User: The target is a bacterial BPSL0067 family protein.

Target sequence: MEGKPSVGTKQCVALVKFYAKAPASSLWREGAPVKGNMLLREGTAIATFVNGRYPNHASGNHAALYVGQDAGGIYVIDQWSKVNKIQARKLPFLGKNKHGGWADPSNNGDAFSVVE

Starting binder: VSAARIDREFLEELLKPEDPGSAFIGFMIALSIVQRHGRSSSRKFRRLRRFLRSFLRRAIRRLRRSSDGTVTFSERELRRLNRQEKAAIREILQ

A model of the two together, with the target as the first chain:
């Protein structure tokens, strides 16, 4: 386990094969915002989007499984490349930066929408 | 949307021996996408979703008790989840 590449390498291959018969992440569309959606079911795929699309950036974009939320943030299950483990964690609502976009989008509950 | 079909080959790949953590989040993301865009109405898929949703709800309870808002899943917990996931997948393949 220690020193192993990011979790899901073989699972990503199987999922890419399955997903290639369906829209790839470049074909994902931004659905409803996660914040305030109290009817959103646990296990729903959510992600950050730019202009309604999931970008292919080195940083600033992220996908996760939704678990729940409260007034301070959303709860997710994800894998972060710097943490070689699957984690459940809380992404606080950080608001917008001075340019009008979401502050620190990949760690900001405000920035997440449902994957459509 | 053609993403509705989870074929046998995909499910059989998920049954192969592998690190329990490597299967979890990718499978859940794919299943969520397929169920949102697909026509899967099988009772067996609903049962699989129910098992995983129960796990997620327990994770929320642990997160709310956590002082730093983070819960790292142990290897033992991930193996248990993986066994339950594979059992449900085997049922679907029957």
């Amino acid at each position: 386990m220690e020193g192993k590449p990011s979790v899901g390498t073989k699972q990503c291959v199987a999922l890419v094969k399955f997903y290639a018969k369906a829209p790839a992440s470049s074909l994902w569309r931004e659905g409803a915002p996660v914040k305030g959606n109290m009817l959103l079911r646990e296990g729903t795929a959510i992600a950050t989007f730019v202009n309604g699309r999931y970008p292919n950036h080195a940083s600033g974009n992220h996908a996760a499984l939704y678990v729940g939320q409260d007034a301070g943030g959303i709860y997710v299950i994800d894998q972060w490349s710097k943490v070689n483990k699957i984690q459940a964690r809380k992404l606080p609502f950080l608001g917008k930066n001075k340019h009008g976009g979401w502050a620190d989008p990949s760690n900001n509950g405000d920035a997440f929408s449902v994957v459509e | 949307v053609s993403a509705a079909r989870i074929d046998r080959e995909f499910l059989e790949e998920l049954l192969k021996p592998e690190d329990p953590g490597s299967a979890f989040i990718g499978f859940m993301i794919a299943l969520s996408i397929v169920q949102r865009h697909g026509r899967s109405s099988s009772r067996k898929f609903r049962r699989l979703r129910r098992f995983l949703r129960s796990f997620l709800r327990r994770a929320i309870r642990r997160l709310r008790r956590s002082s730093d808002g983070t819960v790292t899943f142990s290897e033992r917990e991930l193996r248990r989840l993986n066994r339950q996931e594979k059992a449900a997948i085997r049922e679907i393949l029957q």

Every structure and binding outcome here comes from prediction rather than measurement.

Does swapping I29L in the binder's second helix and T72Y in a loop improve predicted binding? Neither original residue has reliable contacts, since the starting design has no convincing pose.

Reply: No, it's roughly neutral. The variant's placement is also uncertain, so the starting design remains the parent.

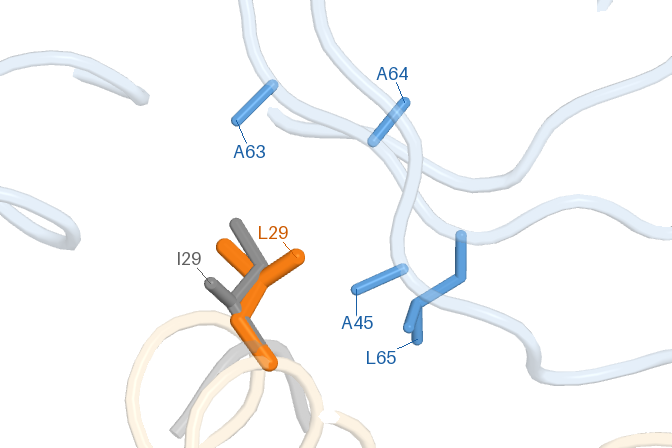
I29L near target Ala45 and Leu65, with the old side chain gray, the new one orange and target residues blue. Dashes in these pictures mark polar contacts in a single prediction; a bond that most other predictions lack is treated as absent in the text.

User: How does I25F in helix 2, with T70R in a loop, fare against that unplaced parent?

Reply: It is predicted to fare better and becomes the parent. Binder Phe25 packs against target Ala64 and Asp78, while binder Arg70 hydrogen-bonds to target Gln87, despite the like charge of target Arg89 nearby. Either could help anchor the pose.

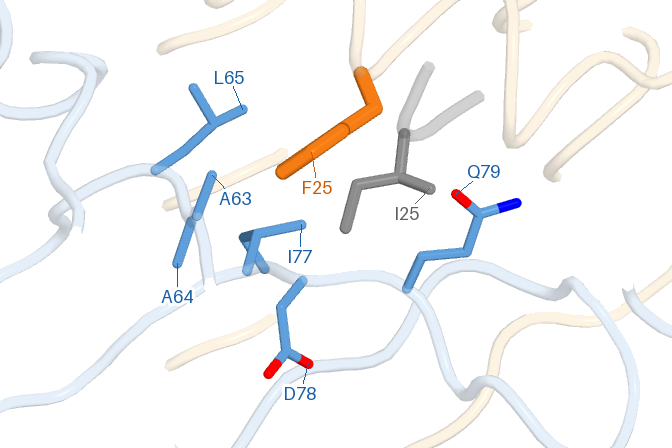
I25F near target Ala64 and Asp78.

User: Binder Pro17, in a loop, touches target Leu15, and binder Ser22 hydrogen-bonds to target Gln79 and Asn84. Briefly: P17I plus S22T, and binding?

Reply: Predicted to improve it, so both stay. The pose shifts and binder Phe24 meets target Ile77, but neither new residue holds a steady contact, leaving the gain largely unexplained.

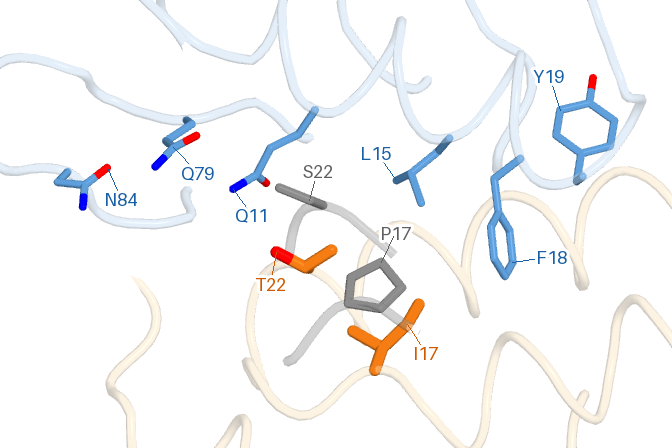
P17I and S22T near target Leu15, Gln79 and Asn84.

User: In the binder, Phe10 touches target Phe18, Leu14 has no steady partner, and Arg64 salt-bridges target Asp70. Would F10H, L14V and R64H make it stronger or weaker?

Reply: Weaker, by prediction. In a shifted pose, binder His10 has no steady contact, while Val14 and His64 only graze the target. Lost aromatic packing may contribute. The parent stays.

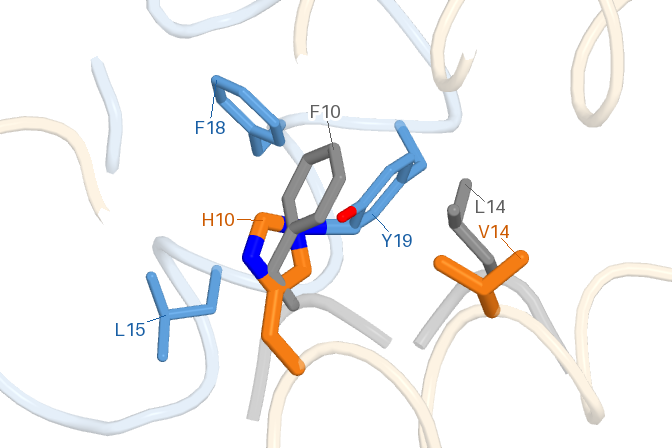
F10H and L14V near target Phe18 and Tyr19, with the old binder overlaid on the new pose.

User: In binder helix 3, Ile60 rests on target Val67 and Tyr75, and Arg64 pairs with target Asp70. Do I60R and R64E improve predicted binding?

Reply: Yes, and this becomes the parent. Binder Arg60 keeps both partners, and binder Glu64 meets target Tyr75. As the pose shifts, binder Thr22 hydrogen-bonds to target Gln79 and binder Phe24 reaches target Leu65. The new fit apparently outweighs the lost salt bridge.

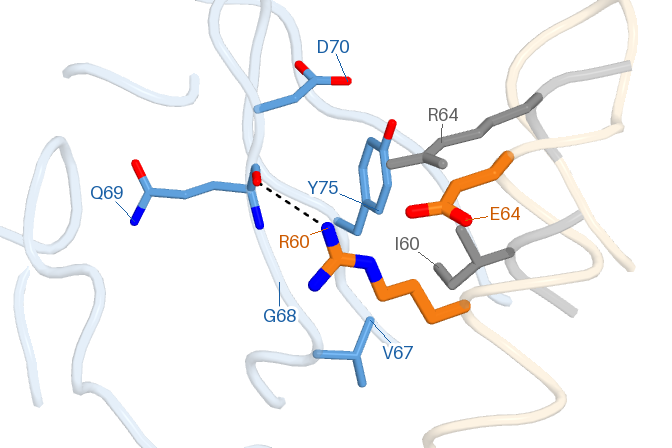
I60R and R64E near target Val67, Asp70 and Tyr75.

User: Binder Ile17 lacks a steady partner, and Phe25 contacts target Ala64, Leu65 and Asp78. How does reverting both, I17P and F25I, fare?

Reply: Worse in the prediction, so the parent stays. Binder Ile25 finds target Leu15, Leu65, Ile77 and Ile86, but binder Phe24 loses target Leu65. Branched isoleucine may fit less well, though proline's rigid backbone could also matter.

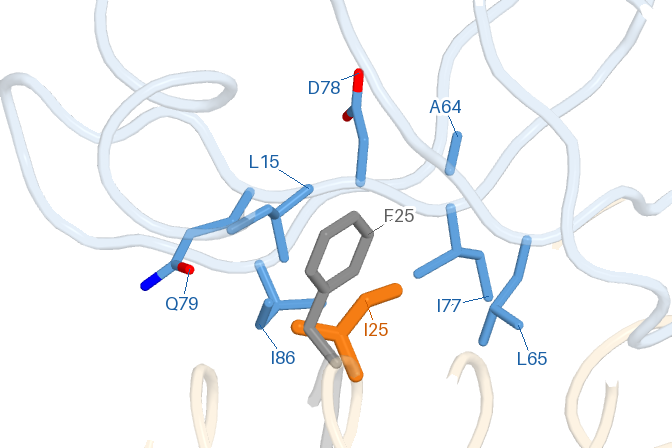
F25I near target Leu65, Ile77 and Ile86.

User: Binder Phe10 touches target Lys21 and Ala22. Binder Ser32 hydrogen-bonds to target Ala45's backbone, and binder Leu63 lies against target Tyr75, Ala88 and Arg89. Briefly: F10A, S32Y and L63W?

Reply: They greatly impair predicted binding and are dropped. No reliable pose remains. Plausibly, alanine removes packing while the two large rings crowd sites suited to smaller residues.

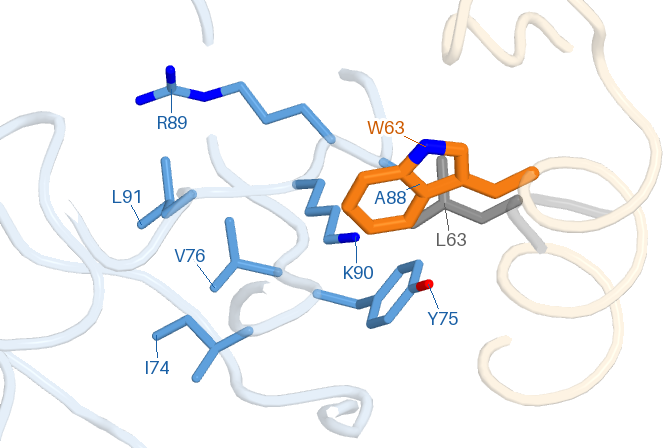
L63W near target Tyr75, Ala88 and Arg89.

User: Binder Phe55 grazes target Ile77, binder Leu63 sits as before, and binder Val71 pairs backbones with target Ala88. With F55A, L63F and V71H, stronger or weaker?

Reply: Much weaker, as modelled, so the parent stays. Binder Phe63 and His71 keep those contacts, but Ala55 has no steady partner and Phe24 loses target Leu65 and Ile86. Changed side-chain sizes may disturb the hydrophobic face.

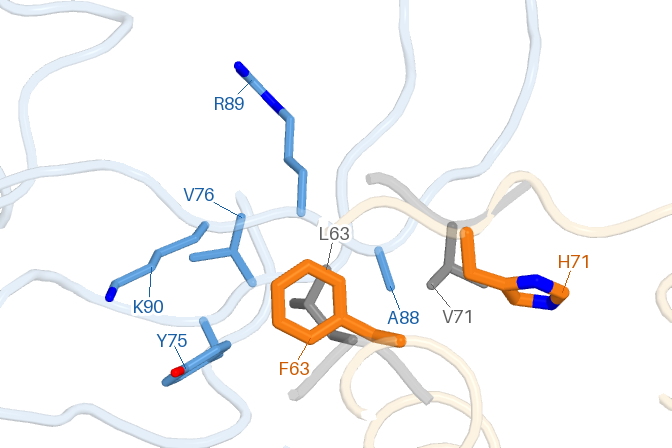
L63F and V71H near target Tyr75 and Ala88.

User: Binder Glu13 touches target Lys21, binder Glu64 touches target Tyr75, and binder Phe25 contacts target Ala64, Leu65 and Asp78. Do E13Q, F25L and E64Y improve predicted binding?

Reply: No, they're roughly neutral, and the parent stays. Binder Gln13 only brushes its partner, Tyr64 keeps its own, and Leu25 covers target Leu65, Asp78, Gln79 and Ile86. Leucine seems tolerable in this combination.

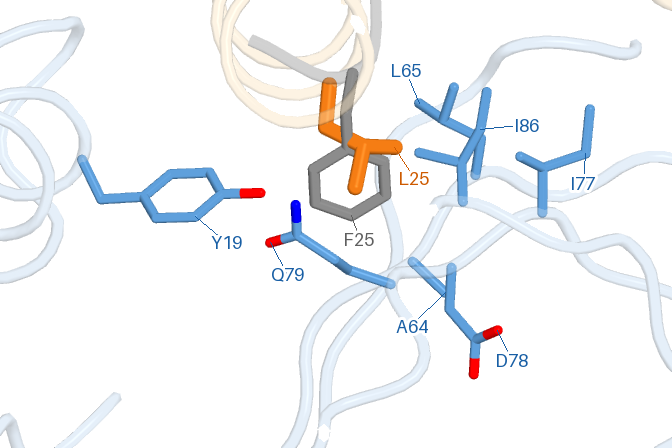
F25L near target Leu65, Asp78 and Ile86.

User: Binder Ile29 rests on target Ala45, and binder Arg70 hydrogen-bonds to target Gln87. How does the I29R, R70K variant fare?

Reply: Far worse by prediction, so it is dropped. The pose shifts, binder Arg29 merely grazes target Tyr19, and binder Lys70 touches target Gln87 without the hydrogen bond. Losing that bond, or putting charge on a nonpolar patch, could explain it.

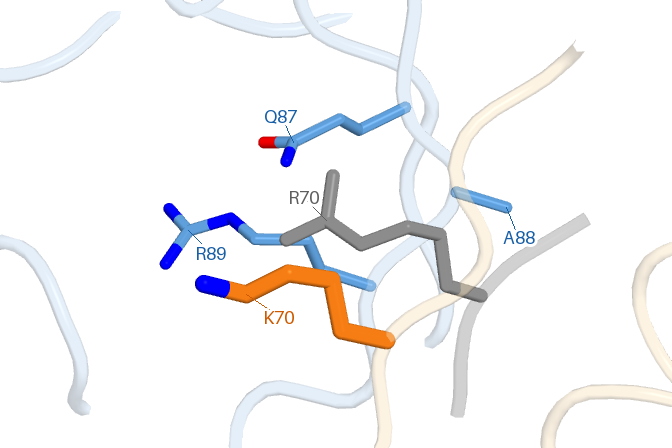
R70K near target Gln87 and Arg89.

User: Binder Ala30 has no steady contact, and binder Phe55 just reaches target Ile77. Briefly: A30Y plus F55L?

Reply: Predicted to impair binding, so neither stays. Neither new residue engages the target steadily, and binder Ala4 and Ile33 lose target Pro23. The cost may be indirect, through helix packing.

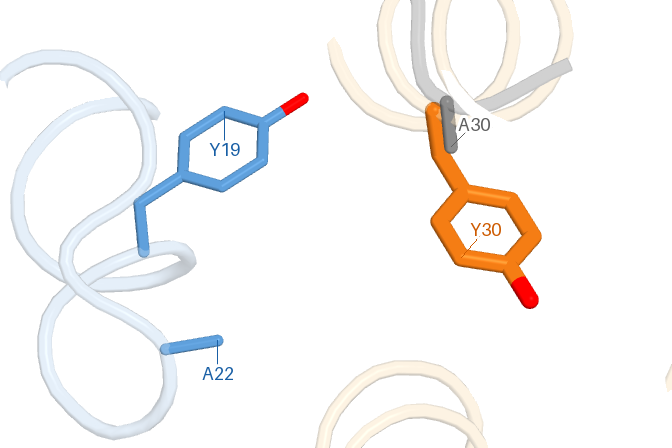
A30Y near target Tyr19 and Ala22.

User: Binder Phe10 and Leu63 still touch target Ala22 and Tyr75 respectively, and binder Gly69 pairs backbones with target Lys90. With F10R, L63I and G69V, stronger or weaker?

Reply: Much weaker in the prediction, with no dependable pose, so the parent stays. Valine may resist a loop shape that glycine allows, though the other swaps could equally disrupt packing.

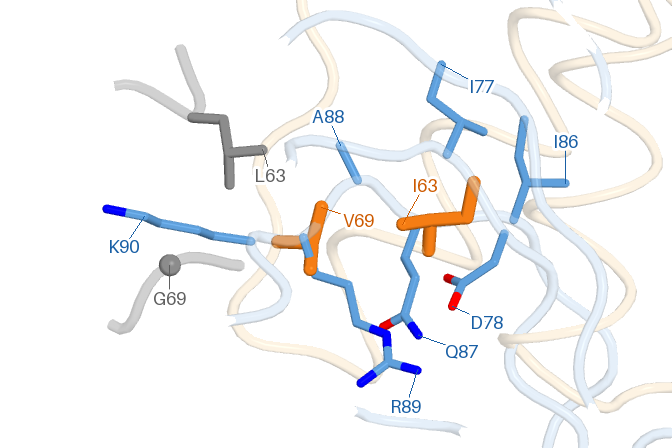
L63I and G69V near target Ala88 and Lys90, with the variant overlaid on the parent's pose.

User: Binder Phe24 contacts target Leu65 and Ile86, binder Leu56 contacts target Glu42 and Val67, and binder Arg70 bonds to target Gln87. Do F24L, L56R and R70I improve predicted binding?

Reply: No, they make it far worse and are dropped. Binder Leu24 loses steady contact, Arg56 lands on target Gly43 and Ile77, and Ile70 cannot form the side-chain hydrogen bond. Several anchors probably weaken together.

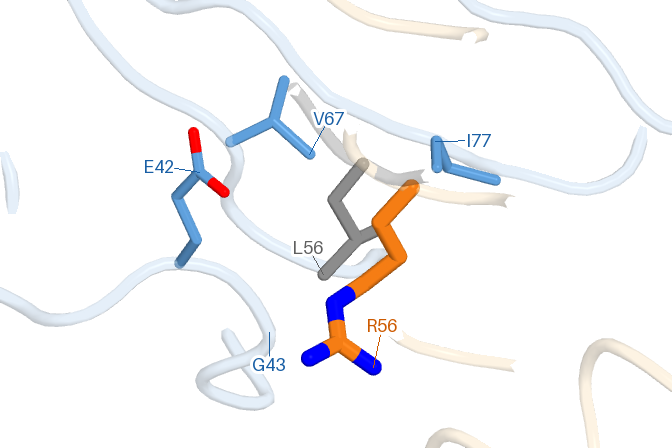
L56R near target Gly43 and Ile77.

User: Binder Lys16, Glu18 and Gly26 all lack steady contacts. How does K16R, E18I and G26Y fare?

Reply: Better, as predicted, making it the parent. Binder Arg16 stays unengaged, but Ile18 reaches target Gln11 and Tyr26 packs against target Tyr19 and Pro23. Binder Phe24 also gains target Ile77. Covering more surface probably helps, and replacing glycine may steady helix 2.

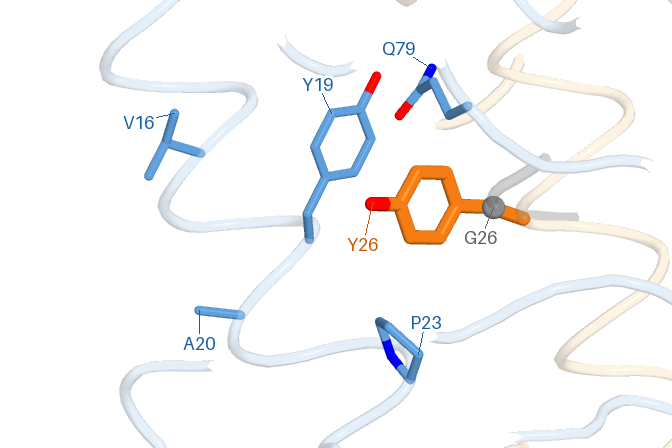
G26Y near target Tyr19 and Pro23.

User: Binder Glu12 has no steady partner, while Phe24 now spans target Leu65, Ile77 and Ile86. Briefly: E12R plus F24L?

Reply: They impair predicted binding, so the parent stays. Binder Arg12 finds no steady partner, Leu24 only brushes target Ile86, and binder Phe10 loses target Phe18 and Ala22. Leucine seems too small to span the patch.

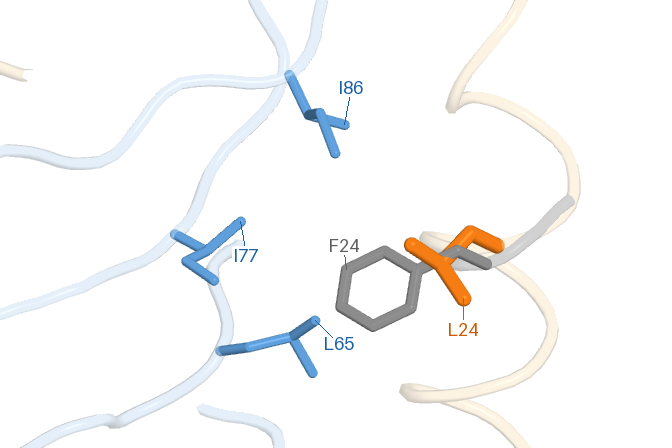
F24L near target Leu65, Ile77 and Ile86.

User: Binder Phe24 covers that patch, and binder Phe25 contacts target Ala64, Leu65, Asp78, Gln79 and Ile86. With F24W and F25L, stronger or weaker?

Reply: Weaker, as modelled, so both are dropped. Binder Trp24 keeps its partners, but Leu25 loses target Ala64 and Ile86, and binder Ile18 loses target Gln11. Since leucine was tolerated earlier, tryptophan's bulk or the pairing may be responsible.

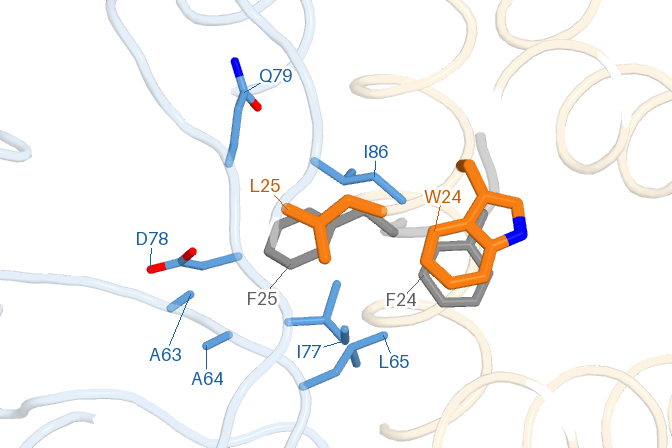
F24W and F25L near target Leu65, Ile77 and Ile86.

User: Binder Thr22 hydrogen-bonds to target Gln79, near Phe24 on its patch. Do T22I and F24P improve predicted binding?

Reply: No, they make it far worse, and the parent stays. Binder Ile22 loses the bond and grazes target Asn84, while Pro24 retains only target Ile86. Proline may also distort helix 2.

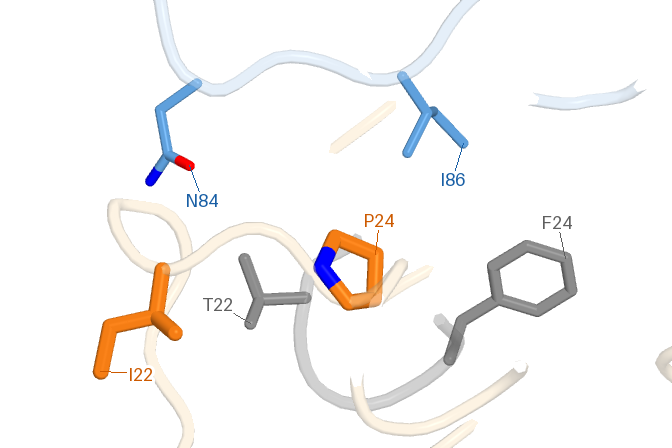
T22I and F24P near target Asn84 and Ile86, with the old binder overlaid on the new pose.

User: Which design is best overall, and what does this target want?

Reply: The best carries K16R, P17I, E18I, S22T, I25F, G26Y, I60R, R64E and T70R. It has a confident pose and is predicted to bind far better than the start.

Its sequence: VSAARIDREFLEELLRIIDPGTAFFYFMIALSIVQRHGRSSSRKFRRLRRFLRSFLRRARRRLERSSDGRVTFSERELRRLNRQEKAAIREILQ

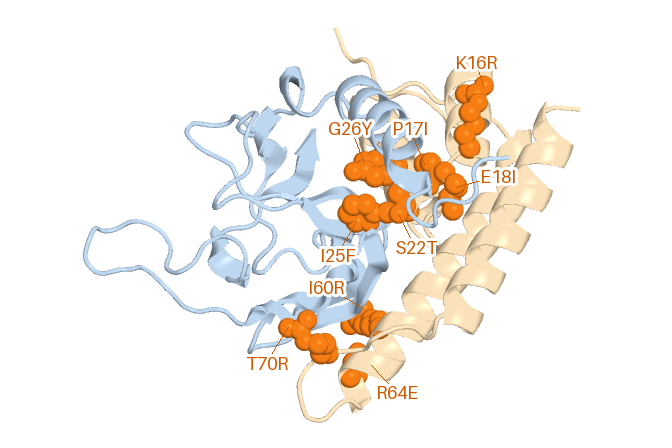
The final complex, with the target pale blue, the binder pale orange and changed side chains as orange spheres.

Because the swaps come in groups, individual preferences are inferences. The predictions favor phenylalanines at binder positions 24 and 25, over target Leu65, Ile77 and Ile86. Around them, they favor binder Tyr26 against target Tyr19 and Pro23, binder Phe10 against target Phe18, and nonpolar binder Ile29, Phe55, Leu56 and Leu63.

The favored polar contacts are binder Thr22 to target Gln79, binder Arg70 to target Gln87, and small binder Ser32 to target Ala45's backbone. Binder Gly69 and Val71 pair backbones with target Lys90 and Ala88.

The predictions argue against resizing binder residues 24 or 63, removing the rings at 10 or 55, putting charge at 29 or 56, and giving up the hydrogen bonds at 22 and 70.